# Fitting a minibinder to a homing endonuclease domain

An arginine sits on a helix of the target, offering a charged tip for polar partners and a long stem for nonpolar ones. It belongs to a LAGLIDADG homing endonuclease domain-containing protein from an unclassified Bradyrhizobium.

Target sequence: MLSVTDGDARHLAGMMDCFGQVGIQKNTMFVRFKTAYLDRLEVIRSILGTDQKPKGPFDNGGDSKRLQYELVLVGKELATLENLVTSRMLTNRRHAFRQTRDQLHKLRQRLGLSGKLKIARPEEM

Starting minibinder, 65 residues: QEMIEEEEYKASMDRIAERLARDGYLPYSGKLEFLDPDGKLARITNIFYNANGEEKTITSPAIRQ

Modelled complex:
């Protein structure tokens, strides 16, 4: 099983508080970390031991001086992240996992929703 | 029966989700598959993970819309 130190878990929680986004796309819960600094995403990947690759670079418009990268986590990596960070986060974002999961549940109870439902992969987000 | 009504599915899934939550499993994704061309019959698959990243997949009976 992945062994993560308390210090590393608090570091992840800080990243979640600062720029982690919990959301839903294609009936799949995800976390997205978006930053110009690829090494921040590599730290997250190293702590979690994930093979998920960052997406990018992206040009966020016009005369942008810095390209952006994204790391998207779903499935077991998301579950691992949630377990490590929820008790260690310091901001209102700590509630995002439960709130997003509640939203996911409501969407699945409505069978008449979009007919384009499949399990999304990080590269498809 | 091989088929259930939508309200029965909702009640069944609530019970299953409560049992899985007691074992540390929470839902993270799902899939809706239409079983007929008119979209009157569907199957829903829900994917749960625990804190260790272990997966449980729950597939419903056919659901009548």
């Amino acid at each position: 099983m992945l062994s993560v130190t308390d210090g590393d878990a608090r570091h992840l929680a800080g990243m979640m508080d600062c720029f982690g986004q919990v959301g839903i796309q294609k009936n799949t819960m995800f976390v997205r970390f978006k930053t110009a600094y690829l090494d921040r995403l590599e730290v997250i990947r190293s702590i979690l031991g994930t093979d998920q690759k960052p997406k990018g670079p992206f040009d966020n418009g016009g005369d942008s001086k810095r390209l952006q990268y994204e790391l998207v986590l779903v499935g077991k990596e998301l579950a691992t992240l949630e377990n490590l960070v929820t008790s260690r986060m310091l901001t209102n974002r700590r509630h995002a996992f439960r709130q997003t999961r509640d939203q996911l549940h409501k969407l699945r109870q409505r069978l008449g929703l979009s007919g384009k439902l499949k399990i999304a992969r990080p590269e498809e987000m | 029966q091989e088929m259930i009504e939508e309200e029965e599915y909702k009640a069944s899934m609530d019970r299953i989700a409560e049992r899985l939550a007691r074992d540390g499993y929470l839902p993270y994704s799902g899939k809706l598959e239409f079983l007929d061309p008119d979209g009157k019959l569907a199957r829903i698959t829900n994917i749960f993970y625990n804190a260790n990243g272990e997966e449980k997949t729950i597939t419903s009976p056919a659901i009548r819309q």

All structures and outcomes here are computed predictions, untested by experiment. Each candidate applies its changes to the binder that is the running best at that point.

## The first strand and the binder's helix

Problem: What does K10A/Y28F/I44W do to the starting design?

Solution: It scores below the start, with no reliable pose. Originally, K10 hydrogen bonds to the backbone of target Q109, Y28 to target E82 and R101, and I44 rests on target L111. Phenylalanine lacks tyrosine's hydroxyl, one possible cost among several.

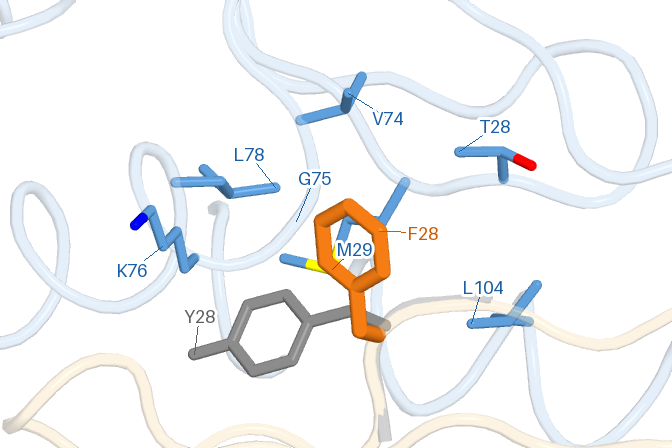
Y28F overlaid on the earlier pose near target M29 and L78, with the old side chain gray, the new orange and target residues blue. These views use one predicted model apiece and draw its polar contacts as dashes; a bond that most other predictions lack is treated as absent in the text.

Problem: How does Y28F/G30L/N46Y fare?

Solution: The predicted effect is negative, and the binder's placement is uncertain. The hydroxyl goes again, along with the asparagine that hydrogen bonds to target R108. Replacing G30, whose backbone pairs with target N27, cannot be judged separately.

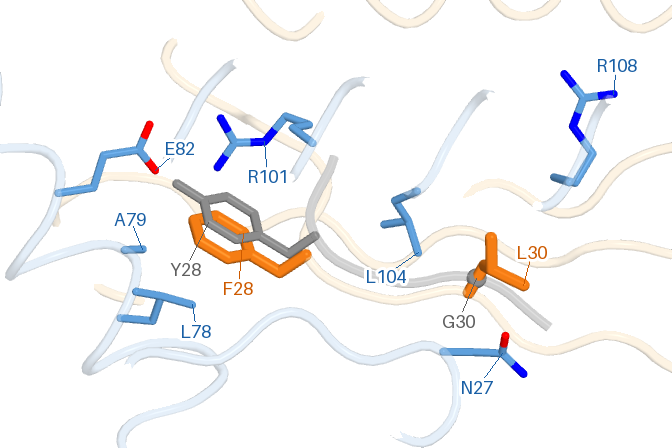
Y28F and G30L with target N27, E82, R101 and R108.

Problem: What comes of K10F/Q65E?

Solution: This candidate scores below the start. It replaces the lysine bonded to target Q109 and puts a charge where Q65 meets nonpolar target L111. Without a dependable pose, either explanation is tentative.

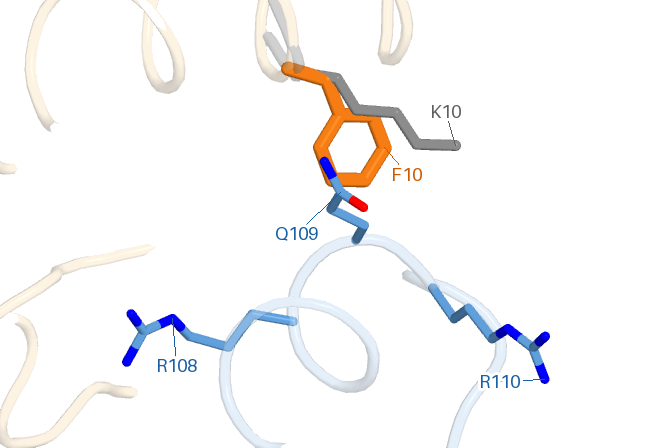
K10F overlaid on the earlier pose beside target R108, Q109 and R110.

Problem: Where does E6Q/E18A/G30L land?

Solution: It scores far above the start and becomes the running best. L30 keeps backbone pairing with target N27 and adds packing against target L104, L107 and R108, plausibly filling space that glycine leaves empty. Position 6 trades contact with target L111 for a hydrogen bond to the backbone of target L117, while position 18 has no lasting contact either way.

As the pose shifts, binder D14 leaves target H105 for a salt bridge with target R108, which also gains packing from binder M13 but loses its bond to binder N46. No change is isolated, and G30L's earlier appearance shows that its company matters.

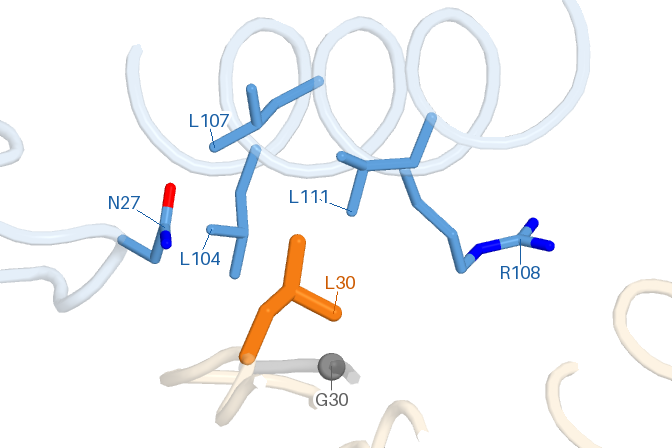
G30L among target N27, L104, L107, R108 and L111.

## The binder's strands and loops

Problem: What happens with M13E/R43F/I63R?

Solution: The predicted effect is strongly negative, with no trustworthy pose. M13 lies against target R108 and I63 against target L117, K118 and I119, so charging both may spoil nonpolar packing. R43 only grazes target M125.

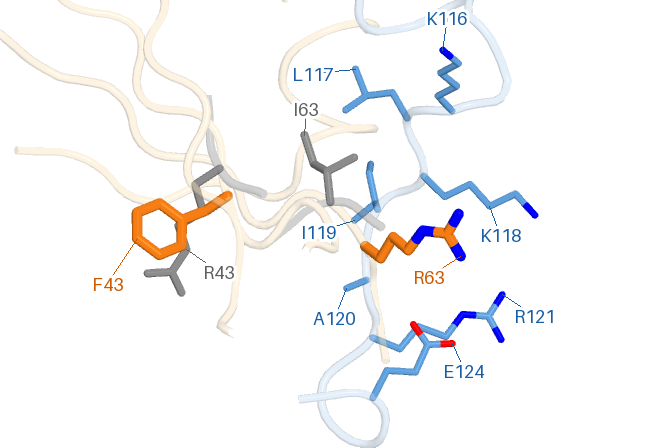
I63R and R43F overlaid on the earlier pose near target L117, K118 and I119.

Problem: How does I44H/Y49F/A51T compare?

Solution: It scores far below the running best and cannot be placed reliably. In the running best, I44 touches target L111, Y49 covers target G75, K76 and A79, and A51 meets target N83. Polar histidine may suit the leucine poorly, though all three sites change together.

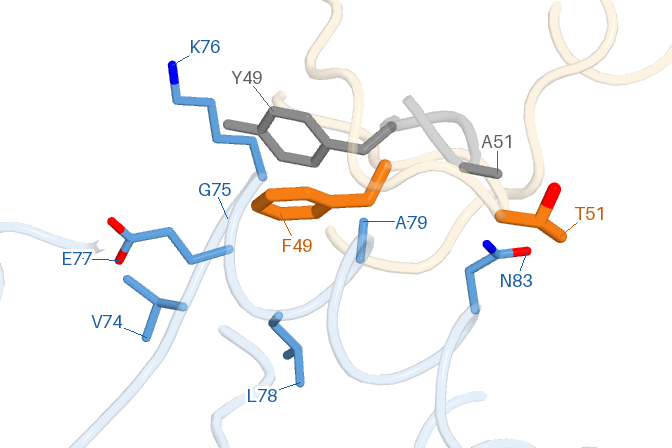
Y49F and A51T overlaid on the earlier pose by target G75, K76, A79 and N83.

Problem: What is the effect of Q6E/L30P/A51P?

Solution: The prediction is strongly negative, leaving the pose unresolved. Proline has no backbone NH and fits strands poorly, so it may disrupt position 30's pairing with target N27. The contacts of Q6 with target L117 and A51 with target N83 are also at stake.

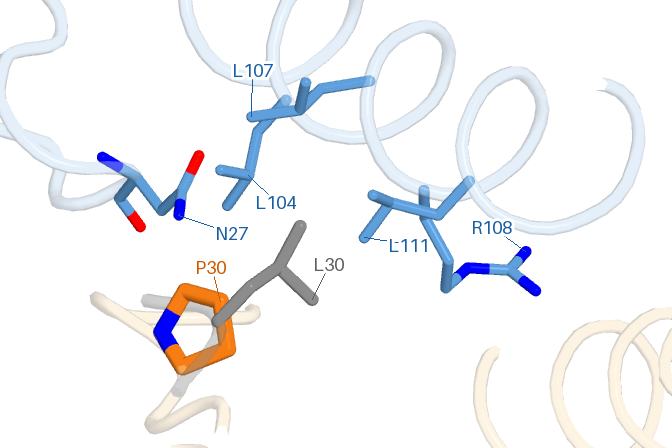
L30P overlaid on the earlier pose near target N27, L107 and R108.

Problem: What about G53Y/A62N?

Solution: The pair scores far below the running best, without a convincing pose. G53 only brushes target K76 and T80, while A62 pairs with the backbone of target A120 and touches target M125. Larger side chains may crowd this strand, but the contacts do not settle it.

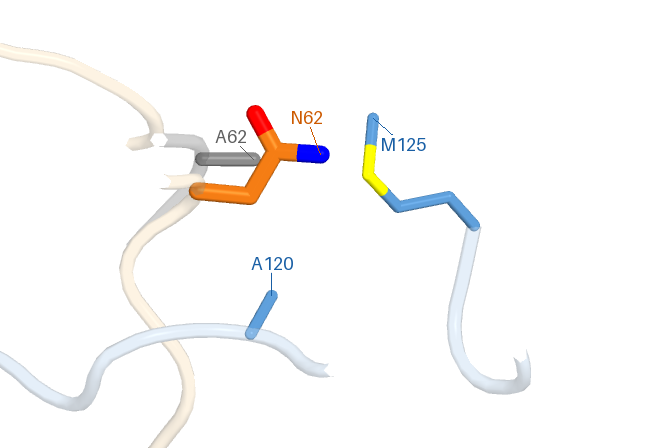
A62N overlaid on the earlier pose with target A120 and M125.

## Around the target's C-terminal stretch

Problem: How does M3W/A42G turn out?

Solution: It scores above the running best and takes its place. M3 has no lasting contact, whereas W3 spreads its broad ring over target K118, I119 and A120. Position 42 stays off the interface, though it could act through the fold. In the shifted pose, binder I4 pairs with the backbone of target I119, and Q1 and I4 reach target A120, while L30 loses target L104.

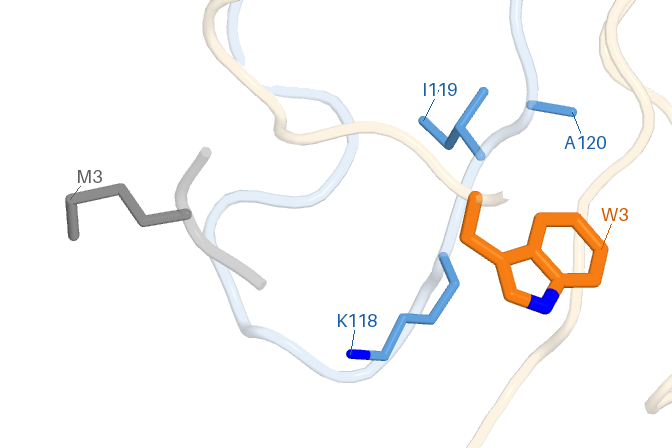
M3W by target K118, I119 and A120, with the old binder overlaid on the new pose.

Problem: What follows from I44V/I63M?

Solution: The predicted effect is strongly negative, and no firm pose emerges. I44 contacts target L111 and I119, and I63 pairs with the backbone of target K118. Both replacements remain nonpolar, suggesting that size or branching matters at one or both positions.

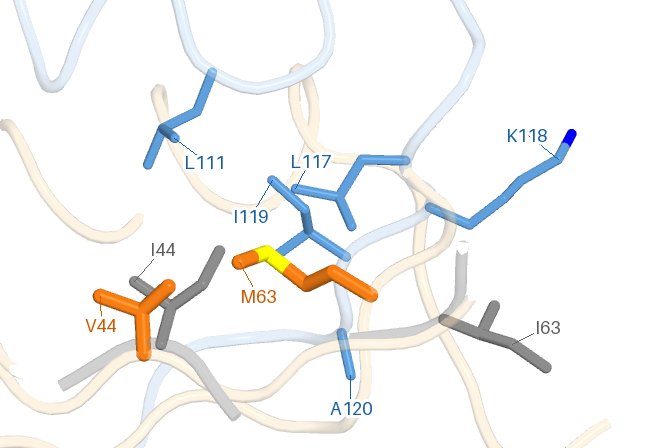
I44V and I63M overlaid on the earlier pose near target L111, K118 and I119.

Problem: Where does P37E/S60T stand?

Solution: It scores below the running best. S60's hydrogen bond to the backbone of target A120 gives way to threonine packing on target I119 and A120, while position 37 remains out of contact. Binder T57 loses its backbone pairing with target M125. Such losses may outweigh gains that include a salt bridge from binder E2 to target R121.

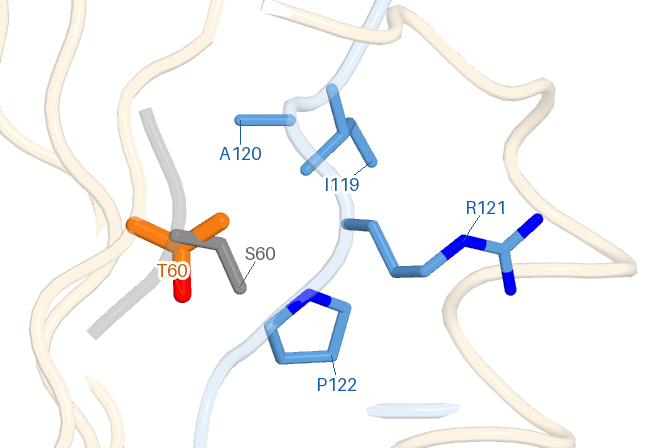
S60T with target I119, A120, R121 and P122.

Problem: What does I4Y/Y49E/P61R bring?

Solution: It scores far below the running best, with its placement unclear. I4 and P61 make backbone bonds to target I119 and A120 respectively, which differently shaped residues might disturb. Glutamate also removes Y49's ring from target G75, K76 and A79.

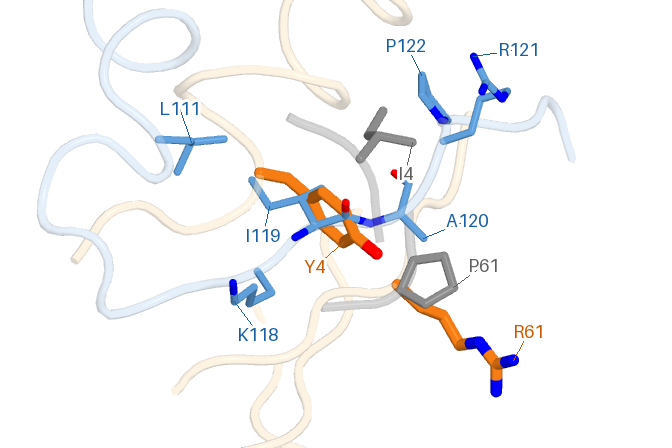
I4Y and P61R overlaid on the earlier pose along target I119, A120 and R121.

Problem: How does L26F/S29E/Q65R perform?

Solution: The predicted effect is strongly negative, with no secure pose. L26 leans on target R101, and S29 hydrogen bonds to target T28. Q65 lies against target K116 and K118, so an arginine there could be repelled.

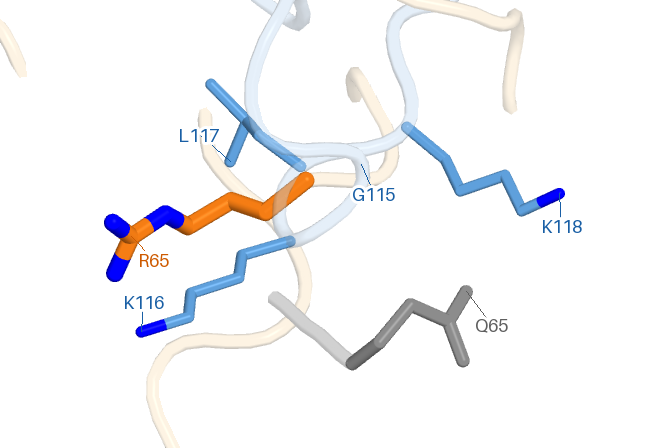
Q65R overlaid on the earlier pose beside target K116 and K118.

Problem: And E8K/I63W?

Solution: This candidate scores far below the running best and lacks a credible pose. Reversing E8's charge would forfeit its salt bridge with target R121, and tryptophan may be too bulky where I63 pairs with target K118.

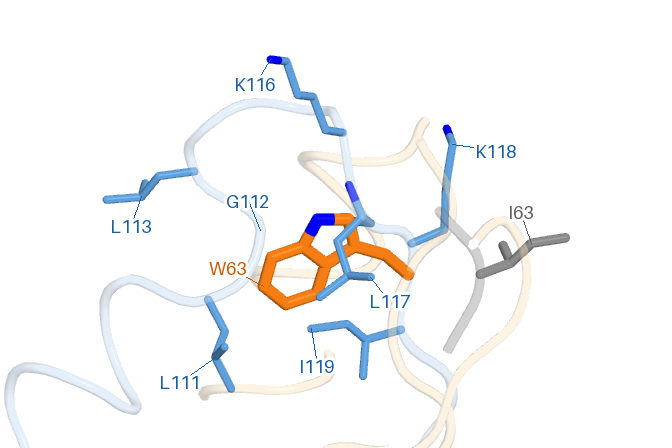
I63W overlaid on the earlier pose near target L117, K118 and I119.

## The target's helix and the stretch beyond it

Problem: What results from Q6E/K56Y?

Solution: The predicted effect is strongly negative. Q6 hydrogen bonds to the backbone of target Q109 and L111, whereas E6 forms a salt bridge with target K106 in a shifted pose. Position 56 loses its salt bridge with target E124, and binder W3 leaves target K118 and I119. The new charge pair apparently cannot cover these losses.

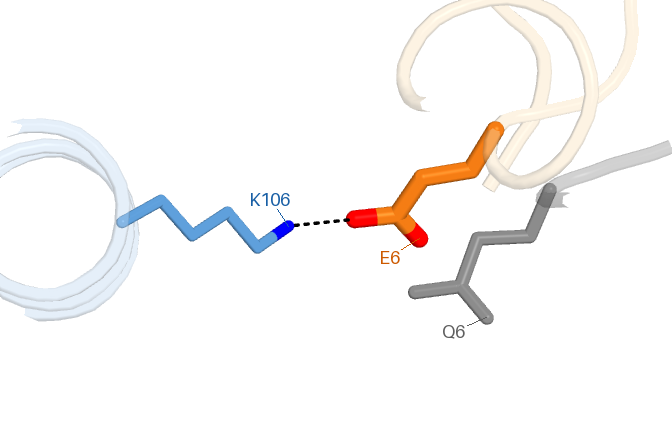
Q6E with target K106, the old binder overlaid on the new pose.

Problem: How does W3M/K10F/Q65E measure up?

Solution: It scores about level, so the running best stays. M3 now covers the same target residues as W3, suggesting that tryptophan is not essential. Position 10 moves from target Q109 to target R108 and L111, and E65 keeps backbone pairing with target K116 while adding a salt bridge to target K118. Gains and losses may cancel, and the earlier negative result for K10F/Q65E points to a dependence on context.

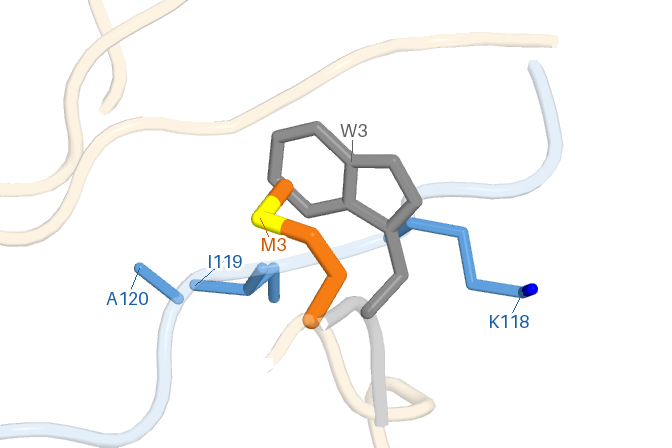
W3M against target K118, I119 and A120.

Problem: What does S12R/R19L/G53A do?

Solution: It scores far below the running best, with the pose in doubt. Arginine may crowd target P122 where small S12 fits, and leucine cannot keep R19's salt bridge with target E124. G53 hardly reaches the target, but its flexibility could matter to the fold.

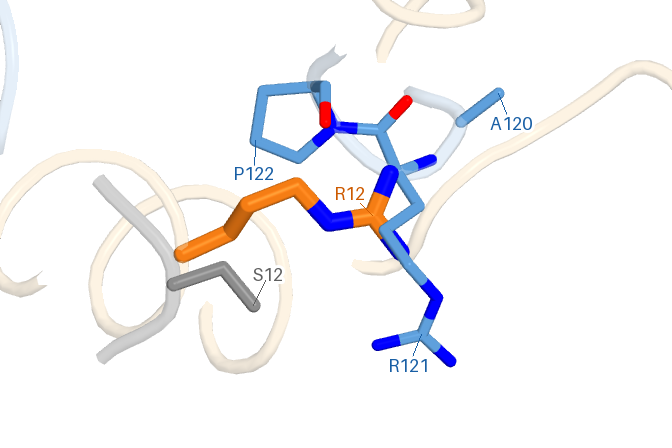
S12R overlaid on the earlier pose by target A120, R121 and P122.

Problem: Where does Q6A/L26I come out?

Solution: The predicted effect is roughly neutral, and the running best is retained. A6 gives up glutamine's hydrogen bonds and nestles against target G112 and L113, so those bonds appear dispensable. I26 keeps leucine's contact with target R101.

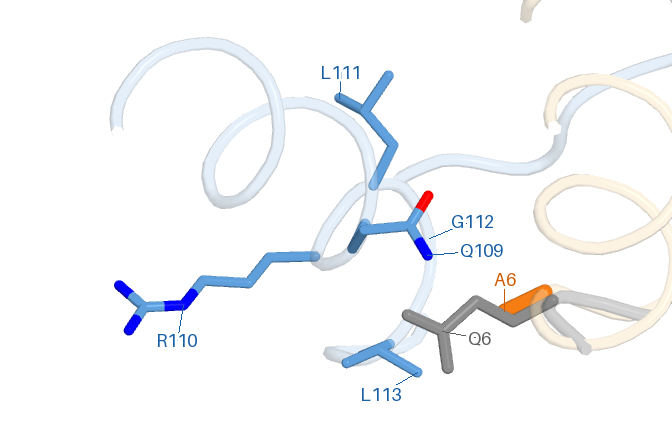
Q6A near target Q109, L111, G112 and L113.

Problem: What is the outcome of L30T/I44W/R64W?

Solution: It scores far below the running best. T30 still pairs with target N27 but exchanges target L107 and L111 for L104, and W44 swaps target I119 for R108. Unlike the marginal R64, W64 engages target K118, A120 and E124. The pose shifts, and binder W3 slides from target I119 and A120 to L117. The new contacts may come at the price of a poorer alignment.

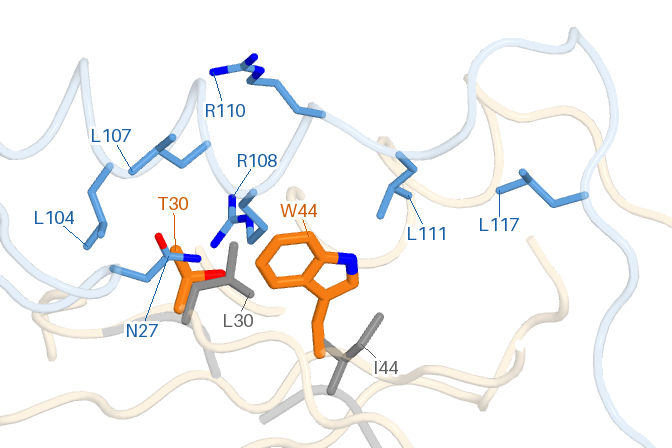
L30T and I44W among target N27, L104, R108 and L111.

## What this target wants

The best design overall carries M3W/E6Q/E18A/G30L/A42G. It scores far above the start and has a confidently predicted interface.

Final sequence: QEWIEQEEYKASMDRIAARLARDGYLPYSLKLEFLDPDGKLGRITNIFYNANGEEKTITSPAIRQ

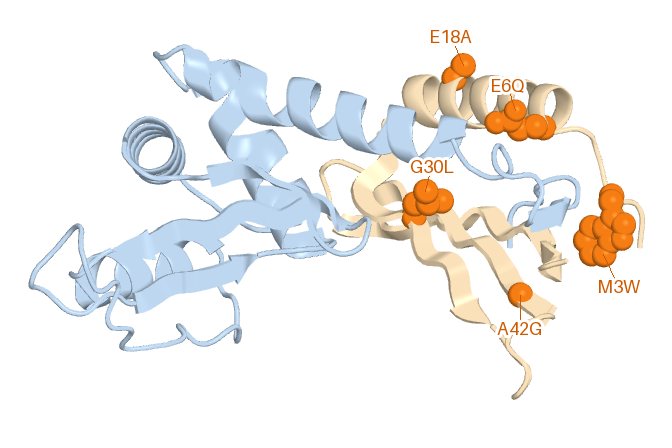
The final complex, with the target pale blue, the binder pale orange and side chains that differ from the start as orange spheres.

The predictions favor backbone pairing in two places: binder Y28 and L30 with target M29 and N27, and binder I4, T57, T59, P61, I63 and Q65 along target K116 to M125.

Around that frame, they favor leucine at 30 against the target helix, isoleucines at 44 and 63, tyrosines at 28 and 49, and a sizeable nonpolar residue at 3. Acidic D14 and E8 complement target R108 and R121, while basic R19 and K56 complement target E124. Position 6 accepts glutamine or alanine, and position 26 leucine or isoleucine.

Candidates score lower with proline or threonine at 30, glutamate at 6, broken salt bridges, or larger residues at 53, 60 and 62. Because changes arrive in groups, each of these single-position preferences remains an inference.